The starting design is a 65-residue minibinder aimed at the methylphosphotriester-DNA--protein-cysteine S-methyltransferase of Oscillospiraceae.

Target sequence: MTDRQRWQAVLDNDRRYDGAFFYGVASTGIFCRPSCPSRPPRRDRVRFFPTADAALAAGFRPCKRCRPDLTDFSPGQEVAAEAMALLHRHFRDQADLSAALNGLGLSRRRLADLFQAAYGTTLHGCLGTLRVTEACRLLRETDQPVAQIAGEAGFDSLSAFYRAFRSGTGQSPLAYRRSAHSAPDKSSGPC

Starting design: MSREERILEMFDAKMESMFKMYQSMVRDVMENGGSEESMERVKEMEEMIEDFEEAKEEFEEMIEQ

Modelled complex:
Amino acid sequence: MTDRQRWQAVLDNDRRYDGAFFYGVASTGIFCRPSCPSRPPRRDRVRFFPTADAALAAGFRPCKRCRPDLTDFSPGQEVAAEAMALLHRHFRDQADLSAALNGLGLSRRRLADLFQAAYGTTLHGCLGTLRVTEACRLLRETDQPVAQIAGEAGFDSLSAFYRAFRSGTGQSPLAYRRSAHSAPDKSSGPC
Amino acid sequence: MSREERILEMFDAKMESMFKMYQSMVRDVMENGGSEESMERVKEMEEMIEDFEEAKEEFEEMIEQ
């Protein structure tokens, strides 16, 4: 490979070249694999190495984010797992979720690509599922007005909520609540 | 735009108006403490929204046949 080809692989975050080379950033003293999710450094600060050991011998330390010192590590999957954890923690508040996802340091397009590759579903699709699932729980467990449940589940409009809820459950929220309250489960049916 | 699409837009506009009124009613109850009467009006509005949504669904089914 030429250094031009190596640099293009870094710019593309191309995991096909993981293990083929490593790059060190002189200003930070850190070395990375080509698929590192961090923004690429300036080209004039980059040194290429054929092995992680060569980078270590040159005084570089491994990036904590892409762990180029590990052979079975997939930084794209680790970032996707971080995004999934953030969805579970913050799905109820769009502003908190947006800030948390921005804190990953990736463009939204890049994050969406990594998430799709790791989970087989979109980030938005997963978010919608989390929100509808929480709304279902609240409809079963409380007598709160439907509008309050929509807000607590993270929806910013009732219009979006009613569409997402019907798409996800096949029912309106009030129909779902009535059916959940009137249908005994097996553990409570004989009582 | 077709006649059917215009009717669906009218359903959506009315639904949006009903949603705004409903959200305001719920906000007032949650912020200011609900009376029995105000909670009953909230439930009535929920029923009206469901009835209107069902009417829209029936219309959509009719035009798909």

All structures and binding effects described here are computed by a prediction model, and none is measured in a laboratory.

The binder's first helix lays Phe19, Tyr22 and Gln23 against target Leu158, while Val26 and Met30 cover the target's Pro145 to Gln148 stretch. The second helix presents a row of glutamates, some paired with target Arg166 and Arg178. Each design below mutates the running best, initially this starting design. Residues numbered above 65 always belong to the target, and all others named belong to the binder.

## Design 1: Phe19Ser

Q: Phe19, in the first helix, rests against target Leu158, Ser159 and Tyr162. What does Phe19Ser do?

A: Predicted binding is greatly reduced, and the binder can no longer be placed with confidence. Serine is probably too small and polar to cover this largely hydrophobic patch.

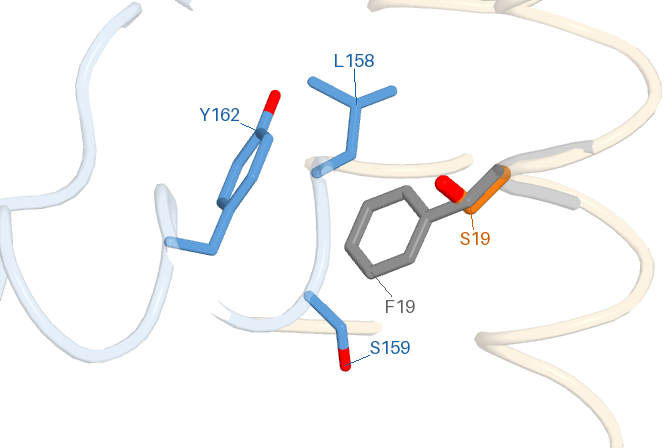
Phe19Ser laid onto the earlier pose, with the old side chain gray, the new one orange, and target Leu158, Ser159 and Tyr162 blue. Throughout, dashed lines are the polar contacts of just the one model drawn; the text goes by what most predictions agree on, which may be fewer bonds.

## Design 2: Tyr22Phe and Glu57Asp

Q: Tyr22 hydrogen-bonds to the target backbone at Val146 and Ala147 and touches Ala147 and Leu158. Glu57 forms a salt bridge with Arg166. How do Tyr22Phe and Glu57Asp fare together?

A: They score far below the running best, with no reliable pose. Losing the tyrosine hydroxyl or shortening the acid's reach could be responsible, and the pair does not separate these effects.

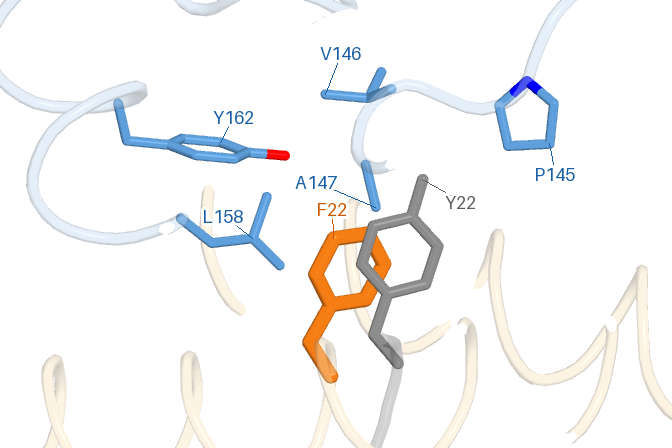
Tyr22Phe beside target Val146, Ala147 and Leu158.

## Design 3: Gln23Trp

Q: Gln23 leans on target Leu158 from the first helix. What follows from Gln23Trp?

A: The design underperforms in silico. The indole spreads over Asp156, Ser157 and Leu158, and contacts appear elsewhere, including a hydrogen bond from Glu50 to Ser172. These gains leave the decline unexplained, but show that more contact need not mean a better design.

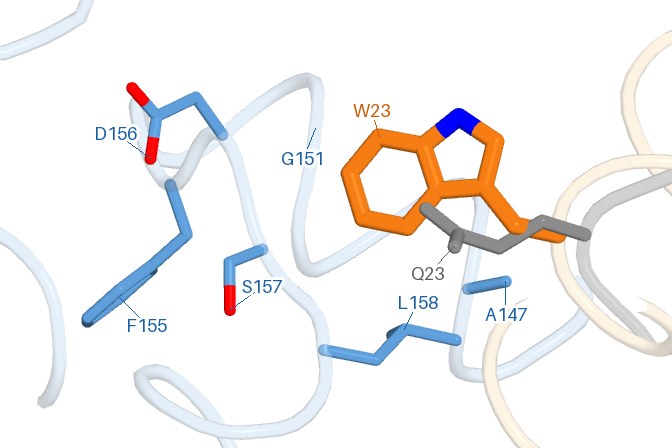
Gln23Trp near target Asp156, Ser157 and Leu158.

## Design 4: Asp51Glu

Q: Asp51, in the second helix, has no consistent contact with the target. What is the effect of Asp51Glu?

A: Predicted binding is improved, and this becomes the running best. Glu51 has no regular partner either, but neighboring Glu50 gains a hydrogen bond to target Ser172. Glutamate suits helices better than aspartate and may steady this segment.

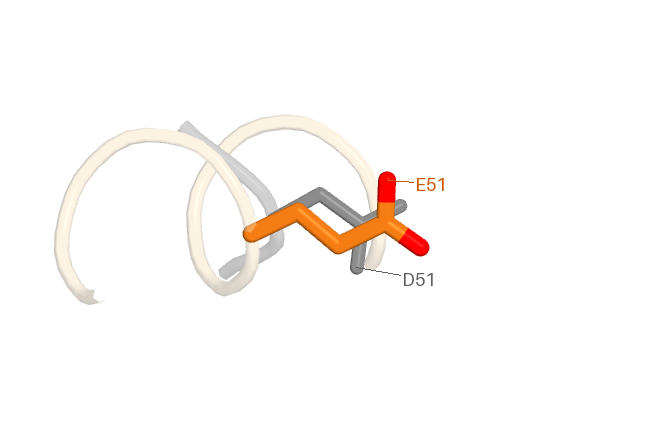
Asp51Glu, with no target residue near enough to draw.

## Design 5: Glu46Asp

Q: Glu46 reaches from the second helix to touch target Val146 and hydrogen-bond to its backbone. How does Glu46Asp compare?

A: It is computed to be strongly unfavorable, and the pose becomes uncertain. Aspartate keeps the charge but is a methylene shorter, which suggests that reaching the backbone matters.

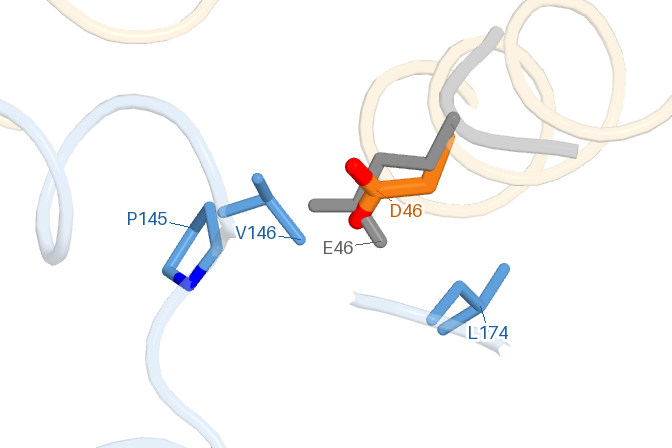
Glu46Asp beside target Pro145, Val146 and Leu174.

## Design 6: Glu16Trp

Q: In the running best, Glu16 of the first helix only grazes target Ser159. What happens with Glu16Trp?

A: Predicted affinity is much lower, and no dependable pose emerges. So faint a contact hardly explains the drop, though a bulky indole may fit poorly beside this polar spot.

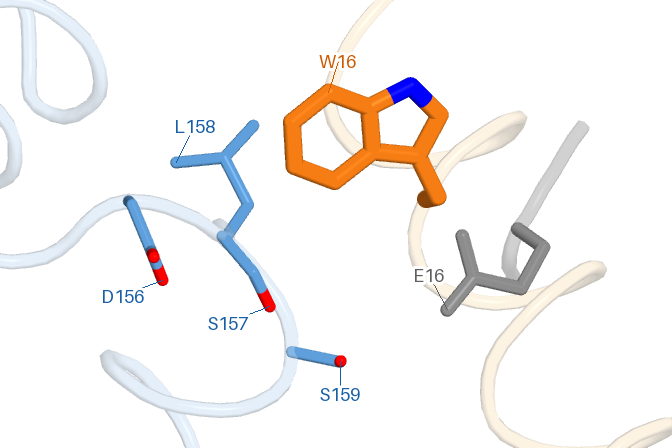
Glu16Trp near target Asp156, Ser157, Leu158 and Ser159.

## Design 7: Glu46His and Glu54Trp

Q: Glu46 bonds to the backbone of target Val146, while Glu54, two turns along, brushes Arg166 and Ser172. What do Glu46His and Glu54Trp bring?

A: The pair underperforms badly in silico, leaving the binder's placement unresolved. Losing the Glu46 backbone bond would fit the Glu46Asp result, but the tryptophan may also contribute.

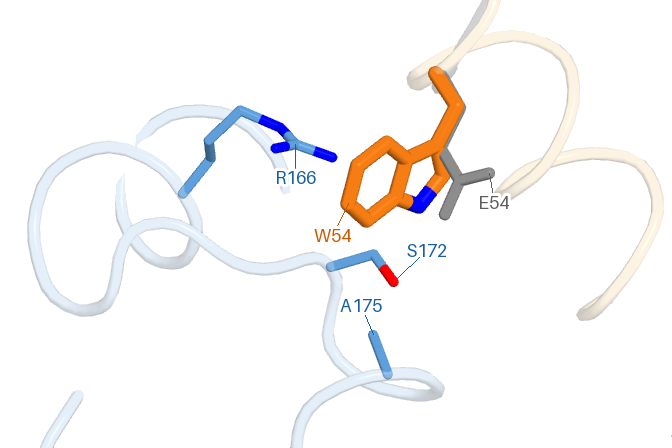
Glu54Trp laid onto the earlier pose, with target Arg166, Ser172 and Ala175.

## Design 8: Gln23His

Q: Gln23 still lies against target Leu158. How does Gln23His, with a smaller ring than tryptophan, fare?

A: It scores far below the running best. Histidine keeps the Leu158 contact, so the contacts offer no explanation.

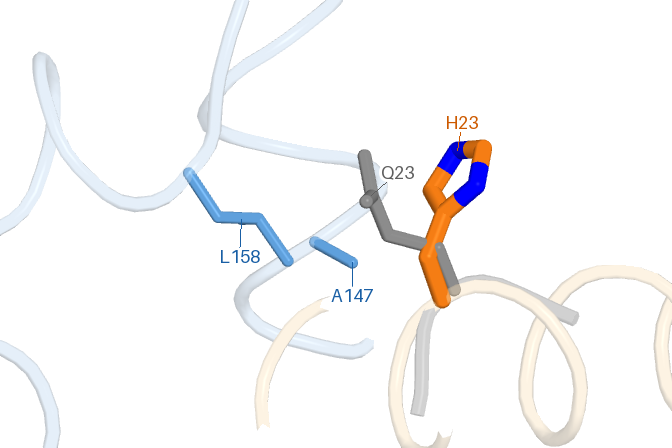
Gln23His beside target Ala147 and Leu158.

## Design 9: Ile49Phe and Glu50Asn

Q: In the second helix, Ile49 touches target Tyr162. Glu50 hydrogen-bonds to Ser172, rests on Leu174 and forms a salt bridge with Arg178. What comes of Ile49Phe with Glu50Asn?

A: Predicted binding is sharply reduced, without a trustworthy pose. Phenylalanine may crowd Tyr162, or the shorter, neutral asparagine may fail to hold the glutamate's partners. Neither mutation can be singled out.

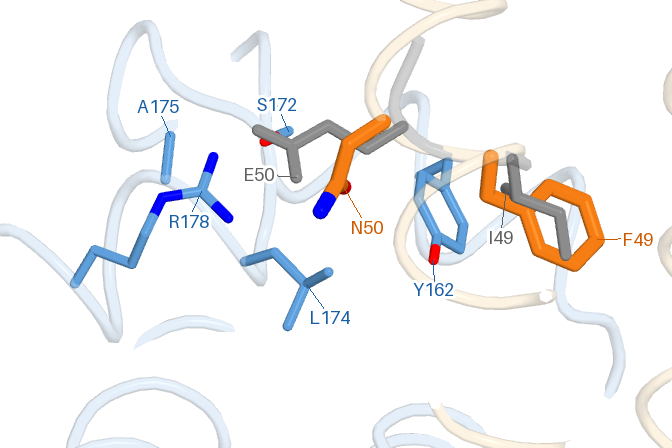
Ile49Phe and Glu50Asn laid onto the earlier pose, with target Tyr162, Ser172, Leu174 and Arg178.

## Design 10: Gln23Tyr and Ile49Val

Q: Gln23 contacts target Leu158, and Ile49 contacts Tyr162. Where do Gln23Tyr and Ile49Val leave the design?

A: Predicted affinity is lower. Tyr23 only skims Leu158, while Val49 stays on Tyr162, joined by Glu53. Glu50 trades its Arg178 salt bridge for hydrogen bonds to Tyr162 and the Leu174 backbone. The earlier rings at position 23 make tyrosine the likelier cause, though it is not tested alone.

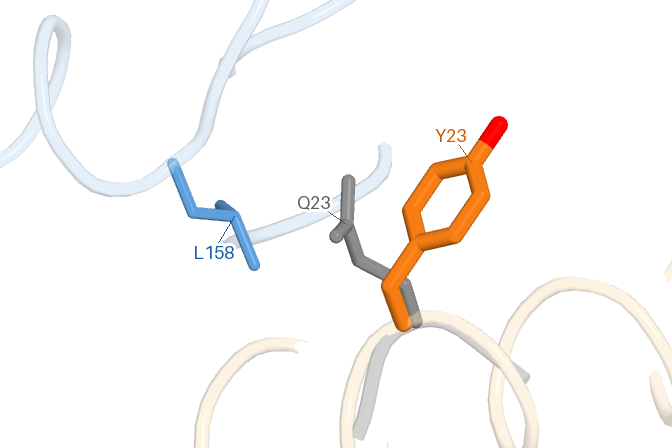
Gln23Tyr next to target Leu158.

## Design 11: Tyr22Ser

Q: Tyr22 bonds to the target backbone at Val146 and Ala147, with its ring against Ala147 and Leu158. What does Tyr22Ser do?

A: The mutation is computed to be highly unfavorable. Ser22 scarcely reaches Ala147, and the binder shifts: Phe19 leaves Ser159 and Tyr162, Gln23 leaves Leu158, Met15 meets Leu158 and Tyr162, and Glu16 bonds to Ser157. A hydroxyl on so short a side chain apparently cannot hold the original pose.

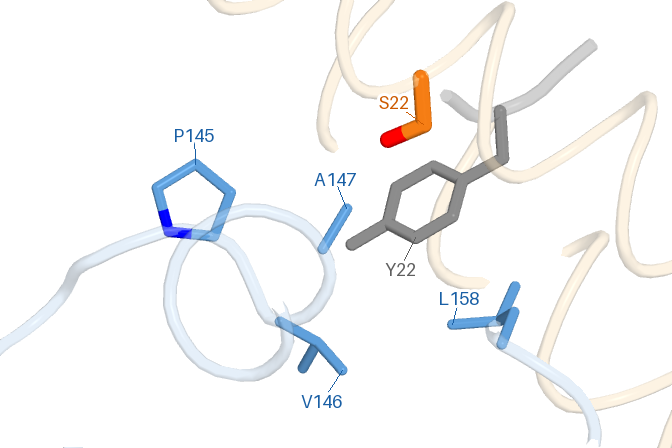
Tyr22Ser with target Pro145, Val146, Ala147 and Leu158.

## Design 12: Tyr22Trp

Q: The same Tyr22 spans target Leu158 and the backbone of Val146 and Ala147. What about the larger aromatic of Tyr22Trp?

A: Predicted affinity is far lower, and the model settles on no convincing pose. The indole lacks the hydroxyl and probably has the wrong shape to replace those backbone bonds.

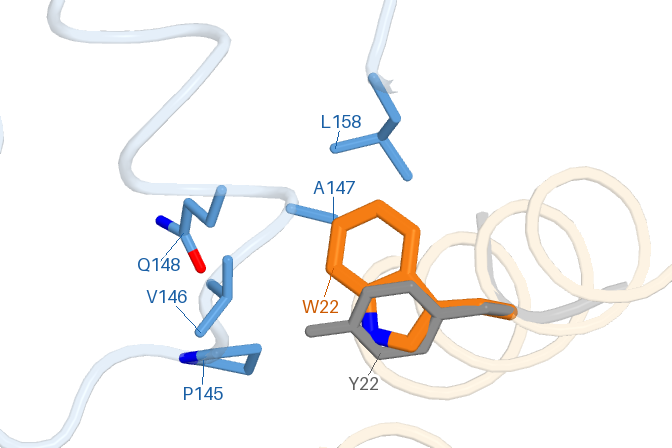
Tyr22Trp laid onto the earlier pose, with target Val146, Ala147 and Leu158.

## Design 13: Glu47Pro

Q: Glu47, within the second helix, makes marginal contact with target Leu174. How does Glu47Pro compare?

A: It scores below the running best, although Pro47 settles against Leu174 and Glu50 gains a hydrogen bond to that residue's backbone. Proline lacks the amide hydrogen a helix uses, so strain may outweigh these gains.

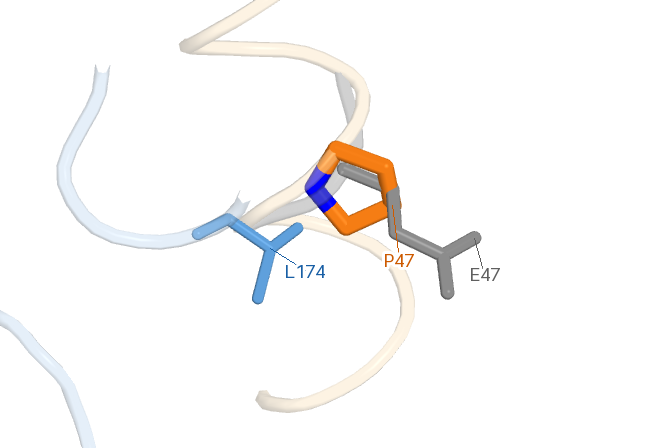
Glu47Pro beside target Leu174.

## Design 14: Ile49Thr

Q: Ile49 sits against the ring of target Tyr162. What results from the smaller, more polar side chain of Ile49Thr?

A: This design outperforms the running best in silico and replaces it, with Asp51Glu retained. Thr49 has no lasting target contact. Glu50 gains a hydrogen bond to Tyr162 and loses its Arg178 salt bridge, Glu46 touches Leu174, and Glu16 bonds to Ser159. A smaller residue may let Glu50 approach Tyr162. The same Glu50 switch accompanies Ile49Val, where Gln23Tyr could mask a benefit.

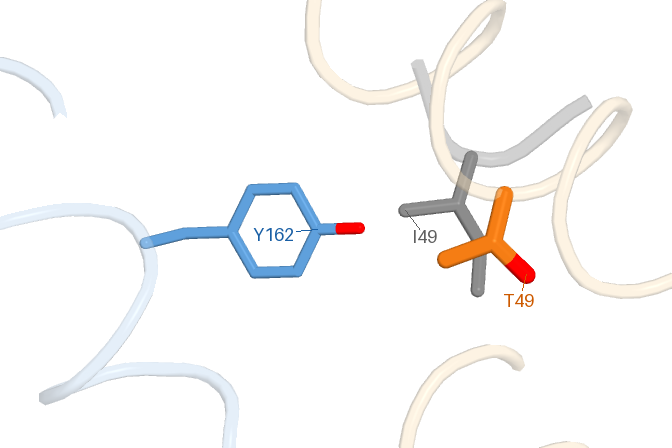
Ile49Thr beside target Tyr162.

## Design 15: Met30Gln

Q: Met30, in the first helix, now touches target Pro145 and Gln148. What is the effect of Met30Gln?

A: Predicted binding is essentially unchanged, and the mutation is not kept. Gln30 touches and hydrogen-bonds to Gln148, but the Pro145 contact goes, as does the bond from Glu16 to Ser159. Gains and losses may cancel.

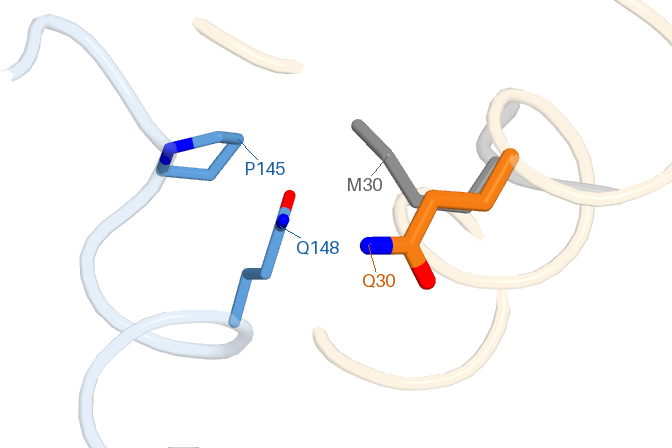
Met30Gln with target Pro145 and Gln148.

## Design 16: Glu53Leu

Q: Glu53, in the second helix, lies against target Tyr162 and Arg166 and forms a salt bridge with the arginine. How does Glu53Leu fare?

A: It scores about level with the running best, so Glu53 stays. Leu53 retains only the Tyr162 contact. Elsewhere, the bonds from Glu16 to Ser159 and Glu50 to Tyr162 disappear, along with Glu57's packing against Arg166. Hydrophobic contact with the tyrosine may compensate.

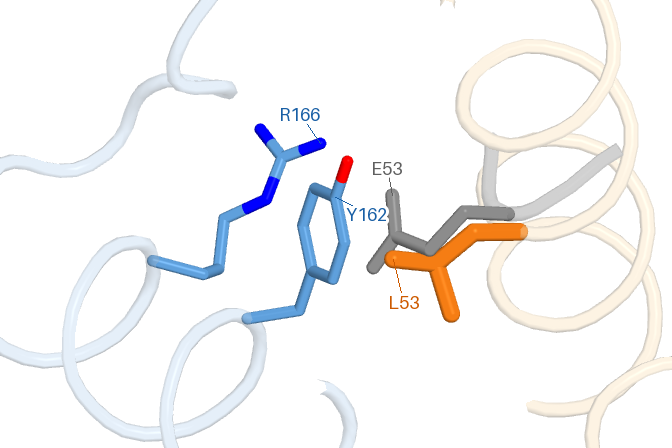
Glu53Leu with target Tyr162 and Arg166.

## Design 17: Val42Ile

Q: Val42 of the second helix meets target Pro145. What happens when Val42Ile adds a carbon?

A: Predicted binding is reduced. Ile42 still touches Pro145, but Val26 and Met30 no longer do. The added bulk may nudge the first helix away from the proline.

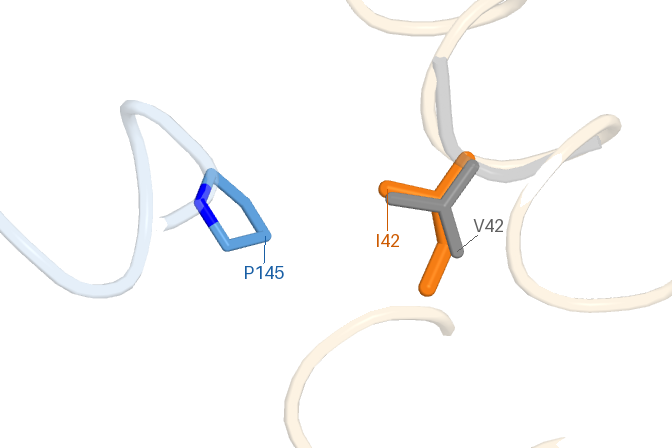
Val42Ile next to target Pro145.

## Design 18: Glu54Ala and Glu57Leu

Q: Glu54 lightly touches target Arg166 and Ser172, and Glu57 lies against Arg166, by now without a salt bridge. What do Glu54Ala and Glu57Leu do together?

A: Predicted affinity is higher, and both mutations join the running best. Ala54 grazes Arg166 and Leu57 rests against it, while Glu16 loses its bond to Ser159. Leucine may suit the arginine's hydrocarbon stem, and removing acids may ease repulsion along this glutamate-rich helix. Neither mutation can be credited alone.

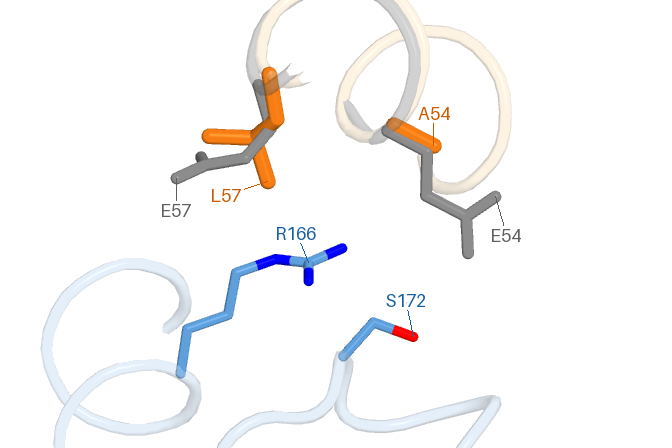
Glu54Ala and Glu57Leu with target Arg166 and Ser172.

## The overall best

The best design carries Ile49Thr, Asp51Glu, Glu54Ala and Glu57Leu, all in the second helix. It scores far above the starting design in silico, and its interface is predicted with confidence.

Final sequence: MSREERILEMFDAKMESMFKMYQSMVRDVMENGGSEESMERVKEMEEMTEEFEAAKLEFEEMIEQ

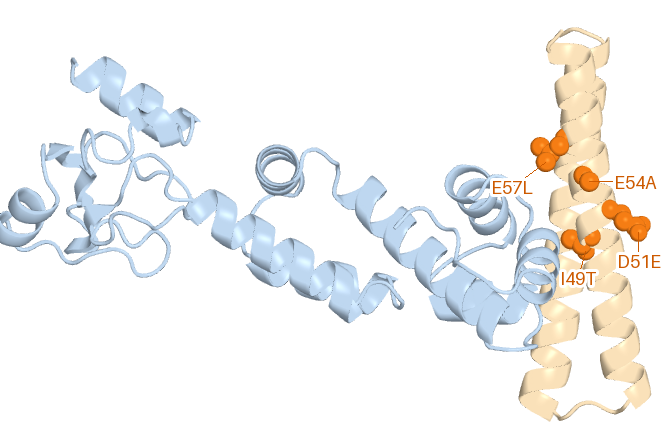
The final complex, with the target pale blue, the binder pale orange, and Ile49Thr, Asp51Glu, Glu54Ala and Glu57Leu as orange spheres.

## What the target wants

On the first helix, the predictions favor a large hydrophobic residue, Phe19, over target Leu158 and Tyr162, and Tyr22 for its combination of ring packing and hydrogen bonds to the Val146 and Ala147 backbone. Gln23 is preferred beside Leu158. Val26 and the second helix's compact Val42 cover Pro145, while position 30 accepts methionine or glutamine.

On the second helix, they favor a full-length Glu46 reaching the Val146 backbone. Glu50 bonds to Tyr162, Ser172 and the Leu174 backbone in the best design, though it is never mutated alone. Its neighbors Thr49 and Glu51 appear to help indirectly. Salt bridges seem less essential: the one to Arg178 can go, position 53 accepts glutamate or leucine, and Ala54 with Leu57 is favored near Arg166.

The predictions argue against serine at binder position 19, replacing Tyr22, shortening Glu46, rings at 23, tryptophan at 16, extra bulk at 42 and proline at 47.